# Mutating a nanobody against DNA-binding protein G5P

Target, DNA-binding protein G5P: MSVKVTVLKNEIDERGGSFKNDAGDNVEYTTRKQKAKLETGGFAYPFDVRLDKGQPGYPEGEYELDIESMLQVNKGVASLSKFTVLRPLHKAAPRAATP

Starting nanobody (numbered sequentially, without an antibody scheme): EVQLLESGGGEVQPGGSLRLSCAASGFTVSRNSMSWYRQAPGKQREWVSTIQPSGSTFYAESVKGRFTISRDNAKNTLYLQMSSLRAEDTAVYYCAKRDDNDYYDYDSDDNYYWGQGTLVTVKP

All structures and binding effects here are predicted by computation, not measured in experiments.

## Y106N

The binder's Tyr106, in CDR3, rests against the target's Phe19 and Tyr29. With asparagine there, predicted affinity is essentially unchanged, and the starting design stays. Asn106 finds no steady partner and the binder shifts position; the contacts don't explain why this is tolerated.

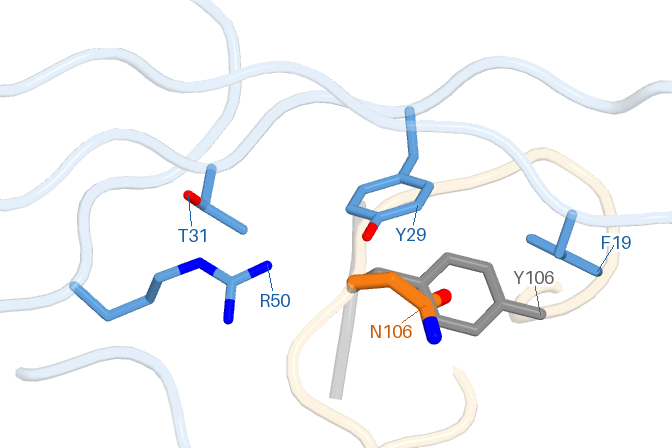
Y106N, with the old side chain gray, the new one orange, and target residues Phe19, Tyr29, Thr31 and Arg50 blue. Each close-up shows one of several predicted models, with close polar atoms joined by dashes; some don't hold up in repeat predictions, and the text doesn't count them.

## P53V and Y104V

Pro53 in CDR2 sits against the target's Ser69, while Tyr104 in CDR3 grazes target Lys82. Predicted affinity is higher, so both mutations are carried forward. Val53 keeps the Ser69 contact, and the Val104 backbone hydrogen-bonds to Lys82 as the binder repositions. Either mutation could be helping the loops settle.

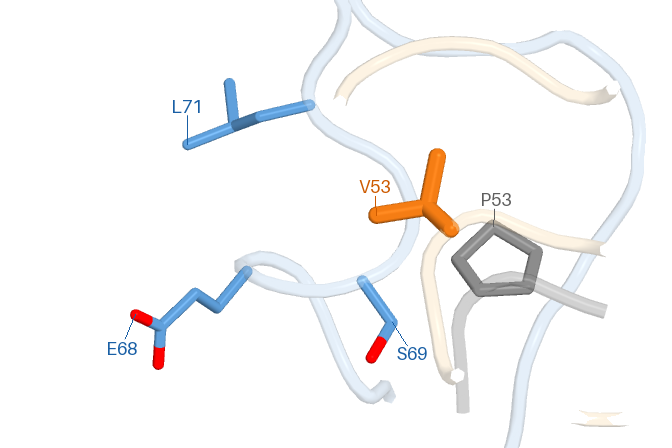
P53V beside target residues Glu68, Ser69 and Leu71.

## V53R, F58Y and D105S

In CDR2, Val53 touches target Ser69 and Phe58 covers target Gly54, Gln55 and Pro56. CDR3's Asp105 forms salt bridges with target Lys33 and Arg50. The predicted effect is negative. No reliable bound structure emerges, so losing those bridges is only a possible cause.

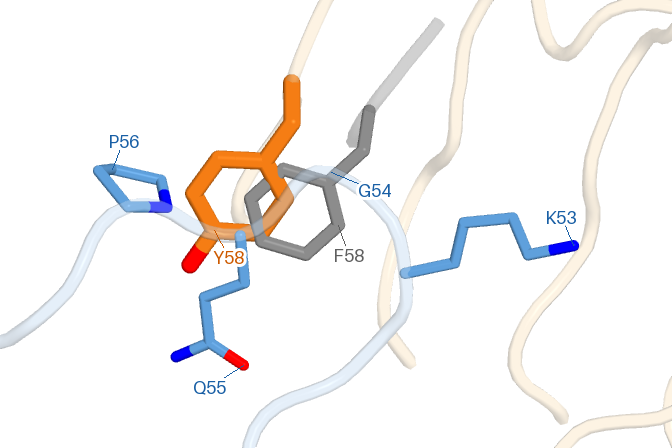
F58Y at the target loop from Lys53 to Pro56.

## V53P and D100Y

This variant restores proline beside target Ser69 and replaces CDR3's Asp100, which hydrogen-bonds to target Gln72. Predicted affinity is lower. Pro53 still touches Ser69, while Tyr100 leans on Gln72 without the bond. That loss may matter, but the proline could contribute too.

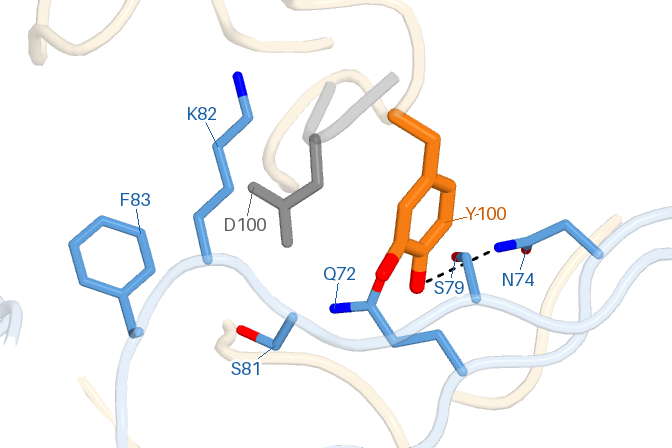
D100Y among target residues including Gln72, Ser81 and Lys82.

## S33N

Ser33 in CDR1 hydrogen-bonds to the target's Asp52. Asparagine gives much higher predicted affinity, making this the best design so far. Asn33 bonds to target Ser81 and, through its backbone, to target Gln72. Its binder neighbors Arg31 and Asn32 gain bonds to the backbone of target Val73. The longer amide probably reaches a partner that seats CDR1 better along this strand.

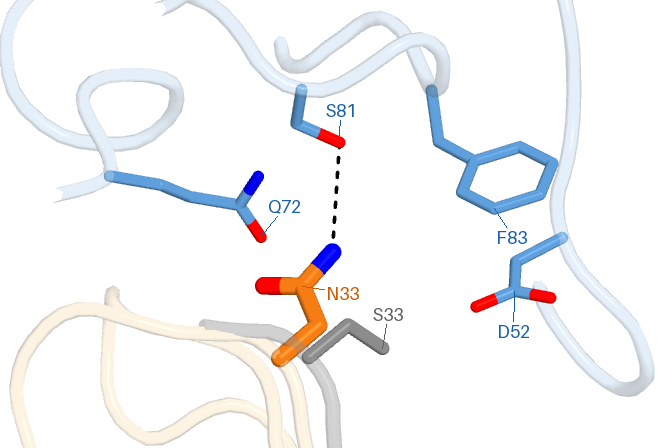
S33N with target residues Asp52, Gln72, Ser81 and Phe83.

## D99N and Y106N

In CDR3, Asp99 has no stable contact, whereas Tyr106 touches target Phe19 and Tyr29 and bonds through its backbone to target Arg50. The pair has a negative predicted effect. Asn99 remains unengaged and Asn106 keeps only Tyr29, suggesting a cost from reduced aromatic packing.

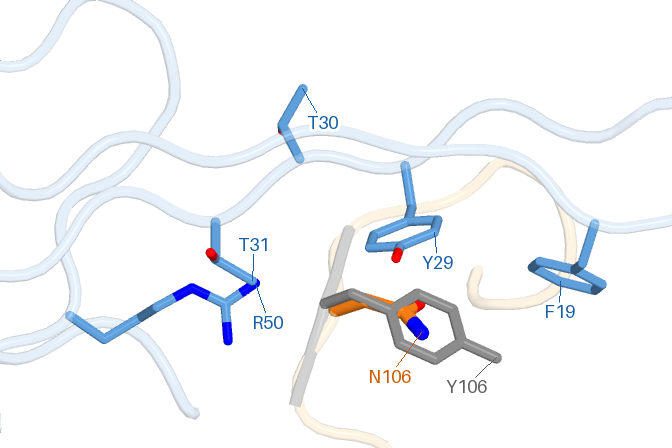
Y106N near target residues Phe19, Tyr29 and Arg50.

## N33S and V53P

Both binder positions revert: Asn33, bonded to target Gln72 and Ser81, and Val53, against target Ser69. Predicted affinity is much lower. Pro53 keeps its contact, but Ser33 returns to target Asp52, and binder Arg31 loses its backbone bond to target Val73. Unseating CDR1 is the likely main cause.

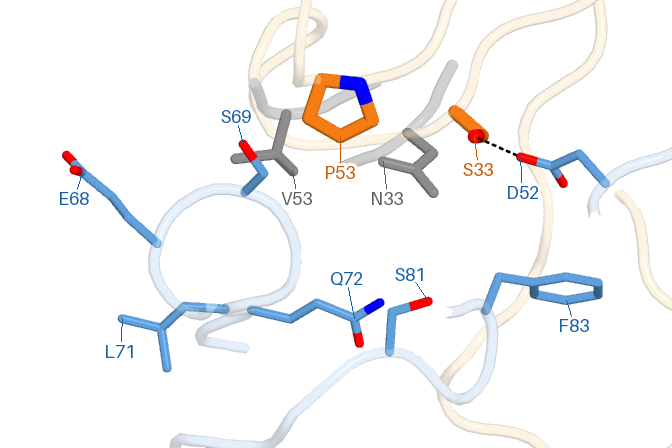
N33S and V53P with target residues including Asp52, Ser69, Gln72 and Ser81.

## Y106N with Asn33 present

Binder Tyr106, contacting target Phe19, Tyr29 and Arg50, now changes alone in the best design so far. The predicted effect is negative. Asn106 retains only Tyr29, and binder Asp107 loses its backbone bond to target Thr30. The ring seems to support CDR3 here, although it is dispensable in the starting design.

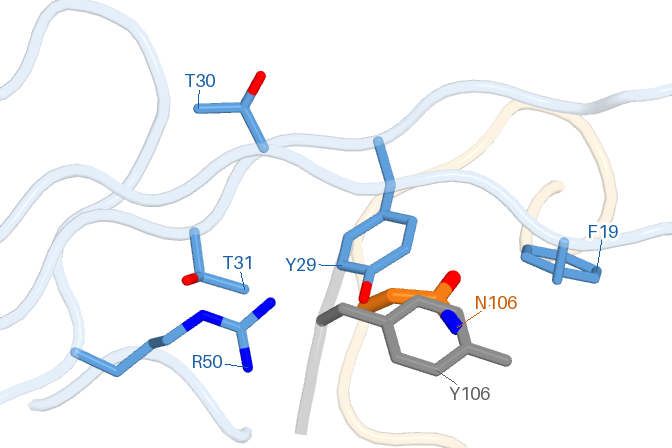
Y106N alongside target residues Phe19, Tyr29 and Thr30.

## N32H, K97S and D100E

CDR1's Asn32 touches target Gln72 and bonds to target Val73 and Asn74. In CDR3, Lys97 brushes Asn74, while Asp100 bonds to Gln72 and touches target Ser81 and Lys82. Together the mutations lower predicted affinity. Glu100 gains a salt bridge to Lys82, but Ser97 is unengaged and His32 keeps only the Gln72 contact. The lost CDR1 bonds may outweigh the new charge pair.

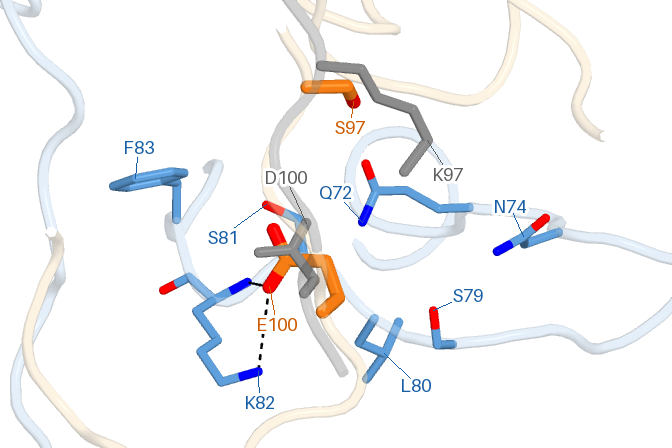
D100E and K97S near target residues Gln72, Asn74 and Lys82.

## N33S and Y103D

Binder Asn33 bonds to target Gln72 and Ser81; CDR3's Tyr103 only skims target Lys82. The predicted effect is strongly negative. Asp103 has no lasting contact, Ser33 switches to target Asp52, and CDR1's backbone pairing with target Val73 disappears, again implicating position 33.

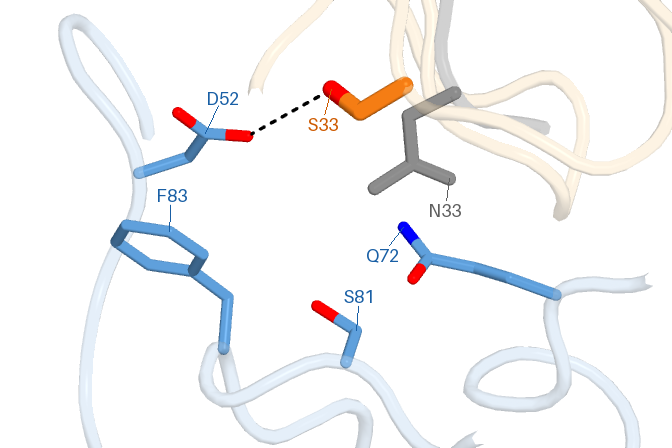
N33S amid target residues Asp52, Gln72, Ser81 and Phe83.

## Y103A and Y106Q

Two CDR3 tyrosines change: Tyr103, at the edge of target Lys82, and Tyr106, against target Phe19 and Tyr29. Predicted affinity comes out lower. Ala103 makes no steady contact and Gln106 reaches only Tyr29. An amide may again be a poor substitute for the ring, though the mutations' effects can't be separated.

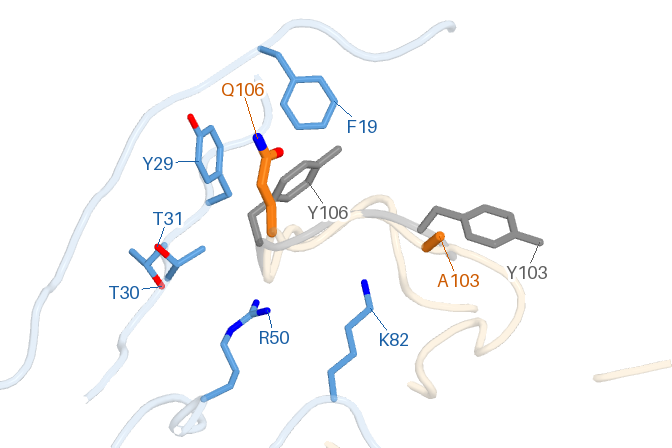
Y106Q and Y103A with target residues including Phe19, Tyr29 and Lys82.

## R31L

Arg31 in CDR1 bonds to the backbones of target Glu68 and Leu71 and lies against target Val73. Leucine lowers predicted affinity. It preserves the packing and backbone pairing with Val73, but its side chain cannot donate hydrogen bonds, which probably accounts for the drop.

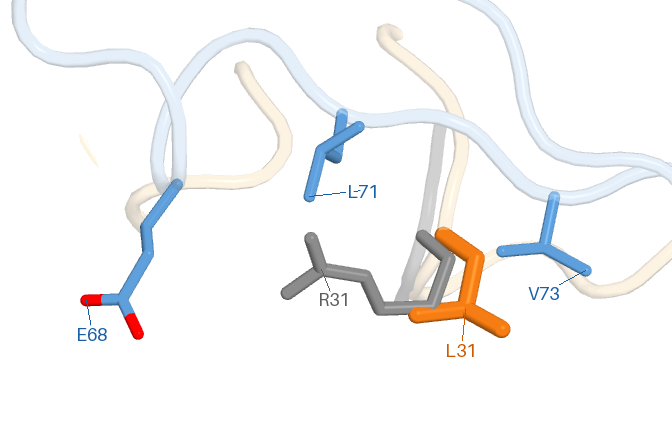
R31L beside target residues Glu68, Leu71 and Val73.

## T28L and F58H

CDR1's Thr28 lightly touches target Val73, and CDR2's Phe58 spans target Gly54 to Pro56. This variant has much lower predicted affinity. Leu28 lacks a stable partner, His58 loses Pro56, and CDR1 loses bonds to Val73. A smaller, more polar ring and a disturbed CDR1 are both plausible causes.

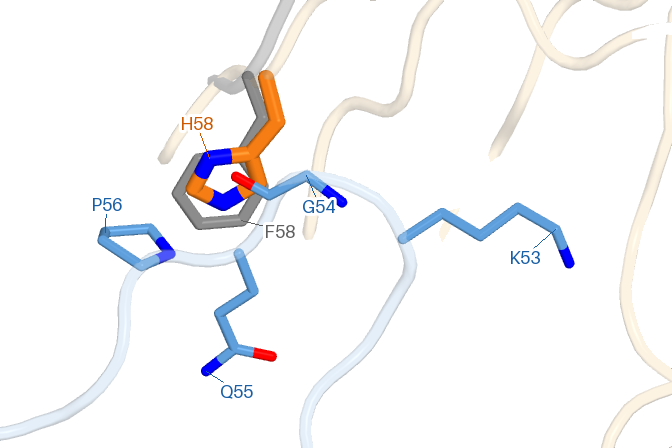
F58H against target residues Lys53, Gly54, Gln55 and Pro56.

## T50R and K97T

Thr50 in CDR2 and Lys97 in CDR3 make marginal contact with target Asp52 and Asn74, respectively. The predicted effect is strongly negative. Binder Arg50 gains a salt bridge to Asp52, while Thr97 is unengaged and binder Asn32 leaves target Gln72. These contacts don't readily explain so large a drop.

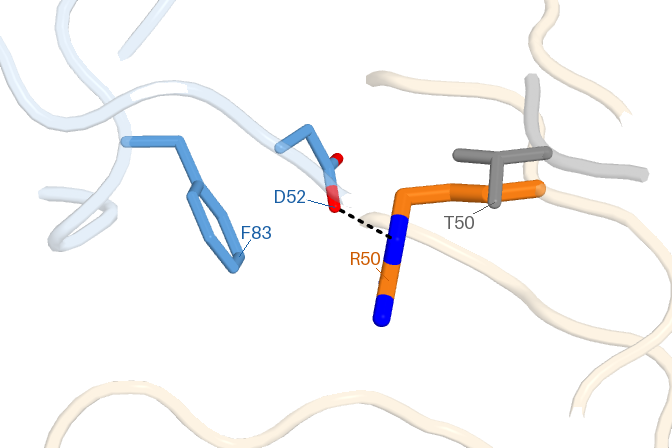
T50R near target residues Asp52 and Phe83.

## V53H, R98D and Y112N

Binder Val53 touches target Ser69. In CDR3, Arg98 lies against target Lys82 and Phe83, near the like-charged target Arg50, and Tyr112 grazes target Asp52, Lys53 and Phe83. Predicted affinity is far lower. The complex can't be modelled with confidence, leaving the cause unresolved.

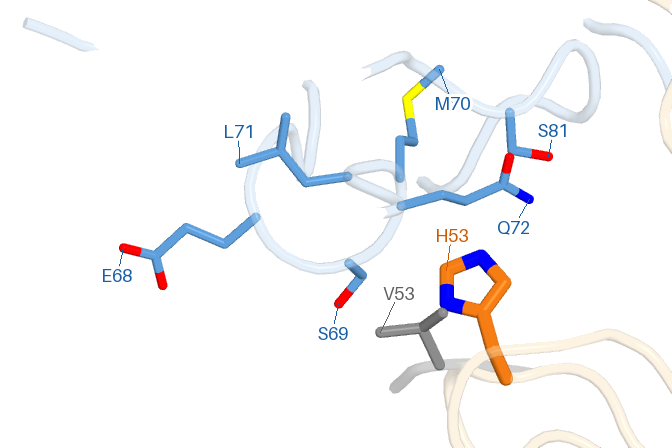
V53H among target residues including Glu68, Ser69 and Leu71.

## S54G, Y106N and Y112N

CDR2's Ser54 brushes target Ser69. In CDR3, Tyr106 contacts target Phe19, Tyr29 and Arg50, and Tyr112 skims target Asp52, Lys53 and Phe83. The predicted effect is positive, and all three mutations are kept.

Gly54 stays peripheral and Asn112 has no steady partner. Asn106 keeps Tyr29 and Arg50 and adds a backbone bond to target Lys82. Binder Arg98 gains a salt bridge to Asp52, and binder Asp100 pairs backbones with Lys82, although CDR1 loses some contacts. Since Y106N alone lowers predicted affinity in this background, one or both companions probably let CDR3 rearrange.

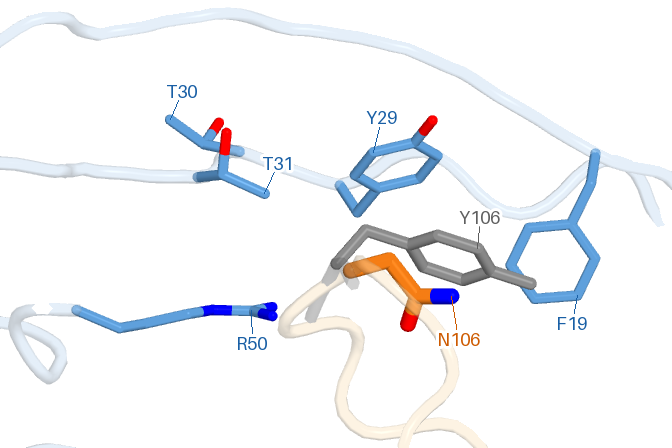
Y106N with target residues Phe19, Tyr29, Thr30, Thr31 and Arg50.

## The resulting design and what G5P wants

The best design overall carries S33N, P53V, S54G, Y104V, Y106N and Y112N. Its predicted affinity is much higher than the starting design's, and its interface is modelled with confidence.

Final sequence: EVQLLESGGGEVQPGGSLRLSCAASGFTVSRNNMSWYRQAPGKQREWVSTIQVGGSTFYAESVKGRFTISRDNAKNTLYLQMSSLRAEDTAVYYCAKRDDNDYVDNDSDDNNYWGQGTLVTVKP

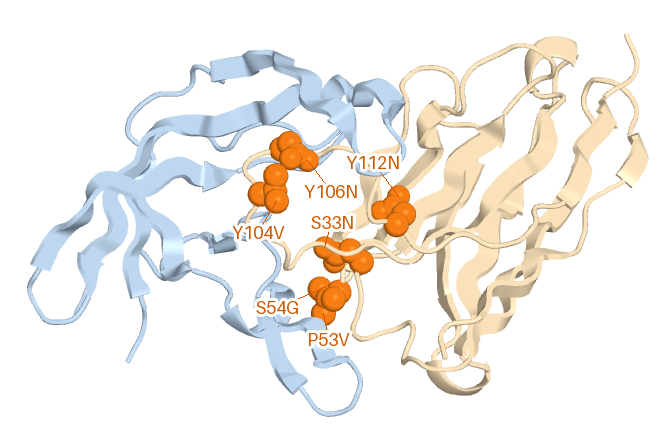
The final complex, with the target pale blue, the binder pale orange and mutated side chains as orange spheres.

The predictions favor a CDR1 that hydrogen-bonds along the target's Leu71 to Asn74 strand and to its Ser81. Asparagine at binder position 33 has the clearest support, followed by arginine at 31. In CDR2, the favored design places Val53 against target Ser69 and Phe58 over target Gly54 to Pro56, though neither hydrophobic side chain is tested alone.

In CDR3, the modelled interface uses complementary charges, Arg98 for target Asp52 and Asp105 for target Lys33 and Arg50, with a compact Asp100 beside target Ser81. Binder position 106 depends on context: tyrosine is preferred once Asn33 is in place, yet asparagine works alongside Gly54 and Asn112.

The predictions argue against serine at 33, leucine at 31 and combinations that replace Phe58 or Asp100. They also caution against judging a mutation by a new salt bridge, since a variant can gain one and still lose predicted affinity.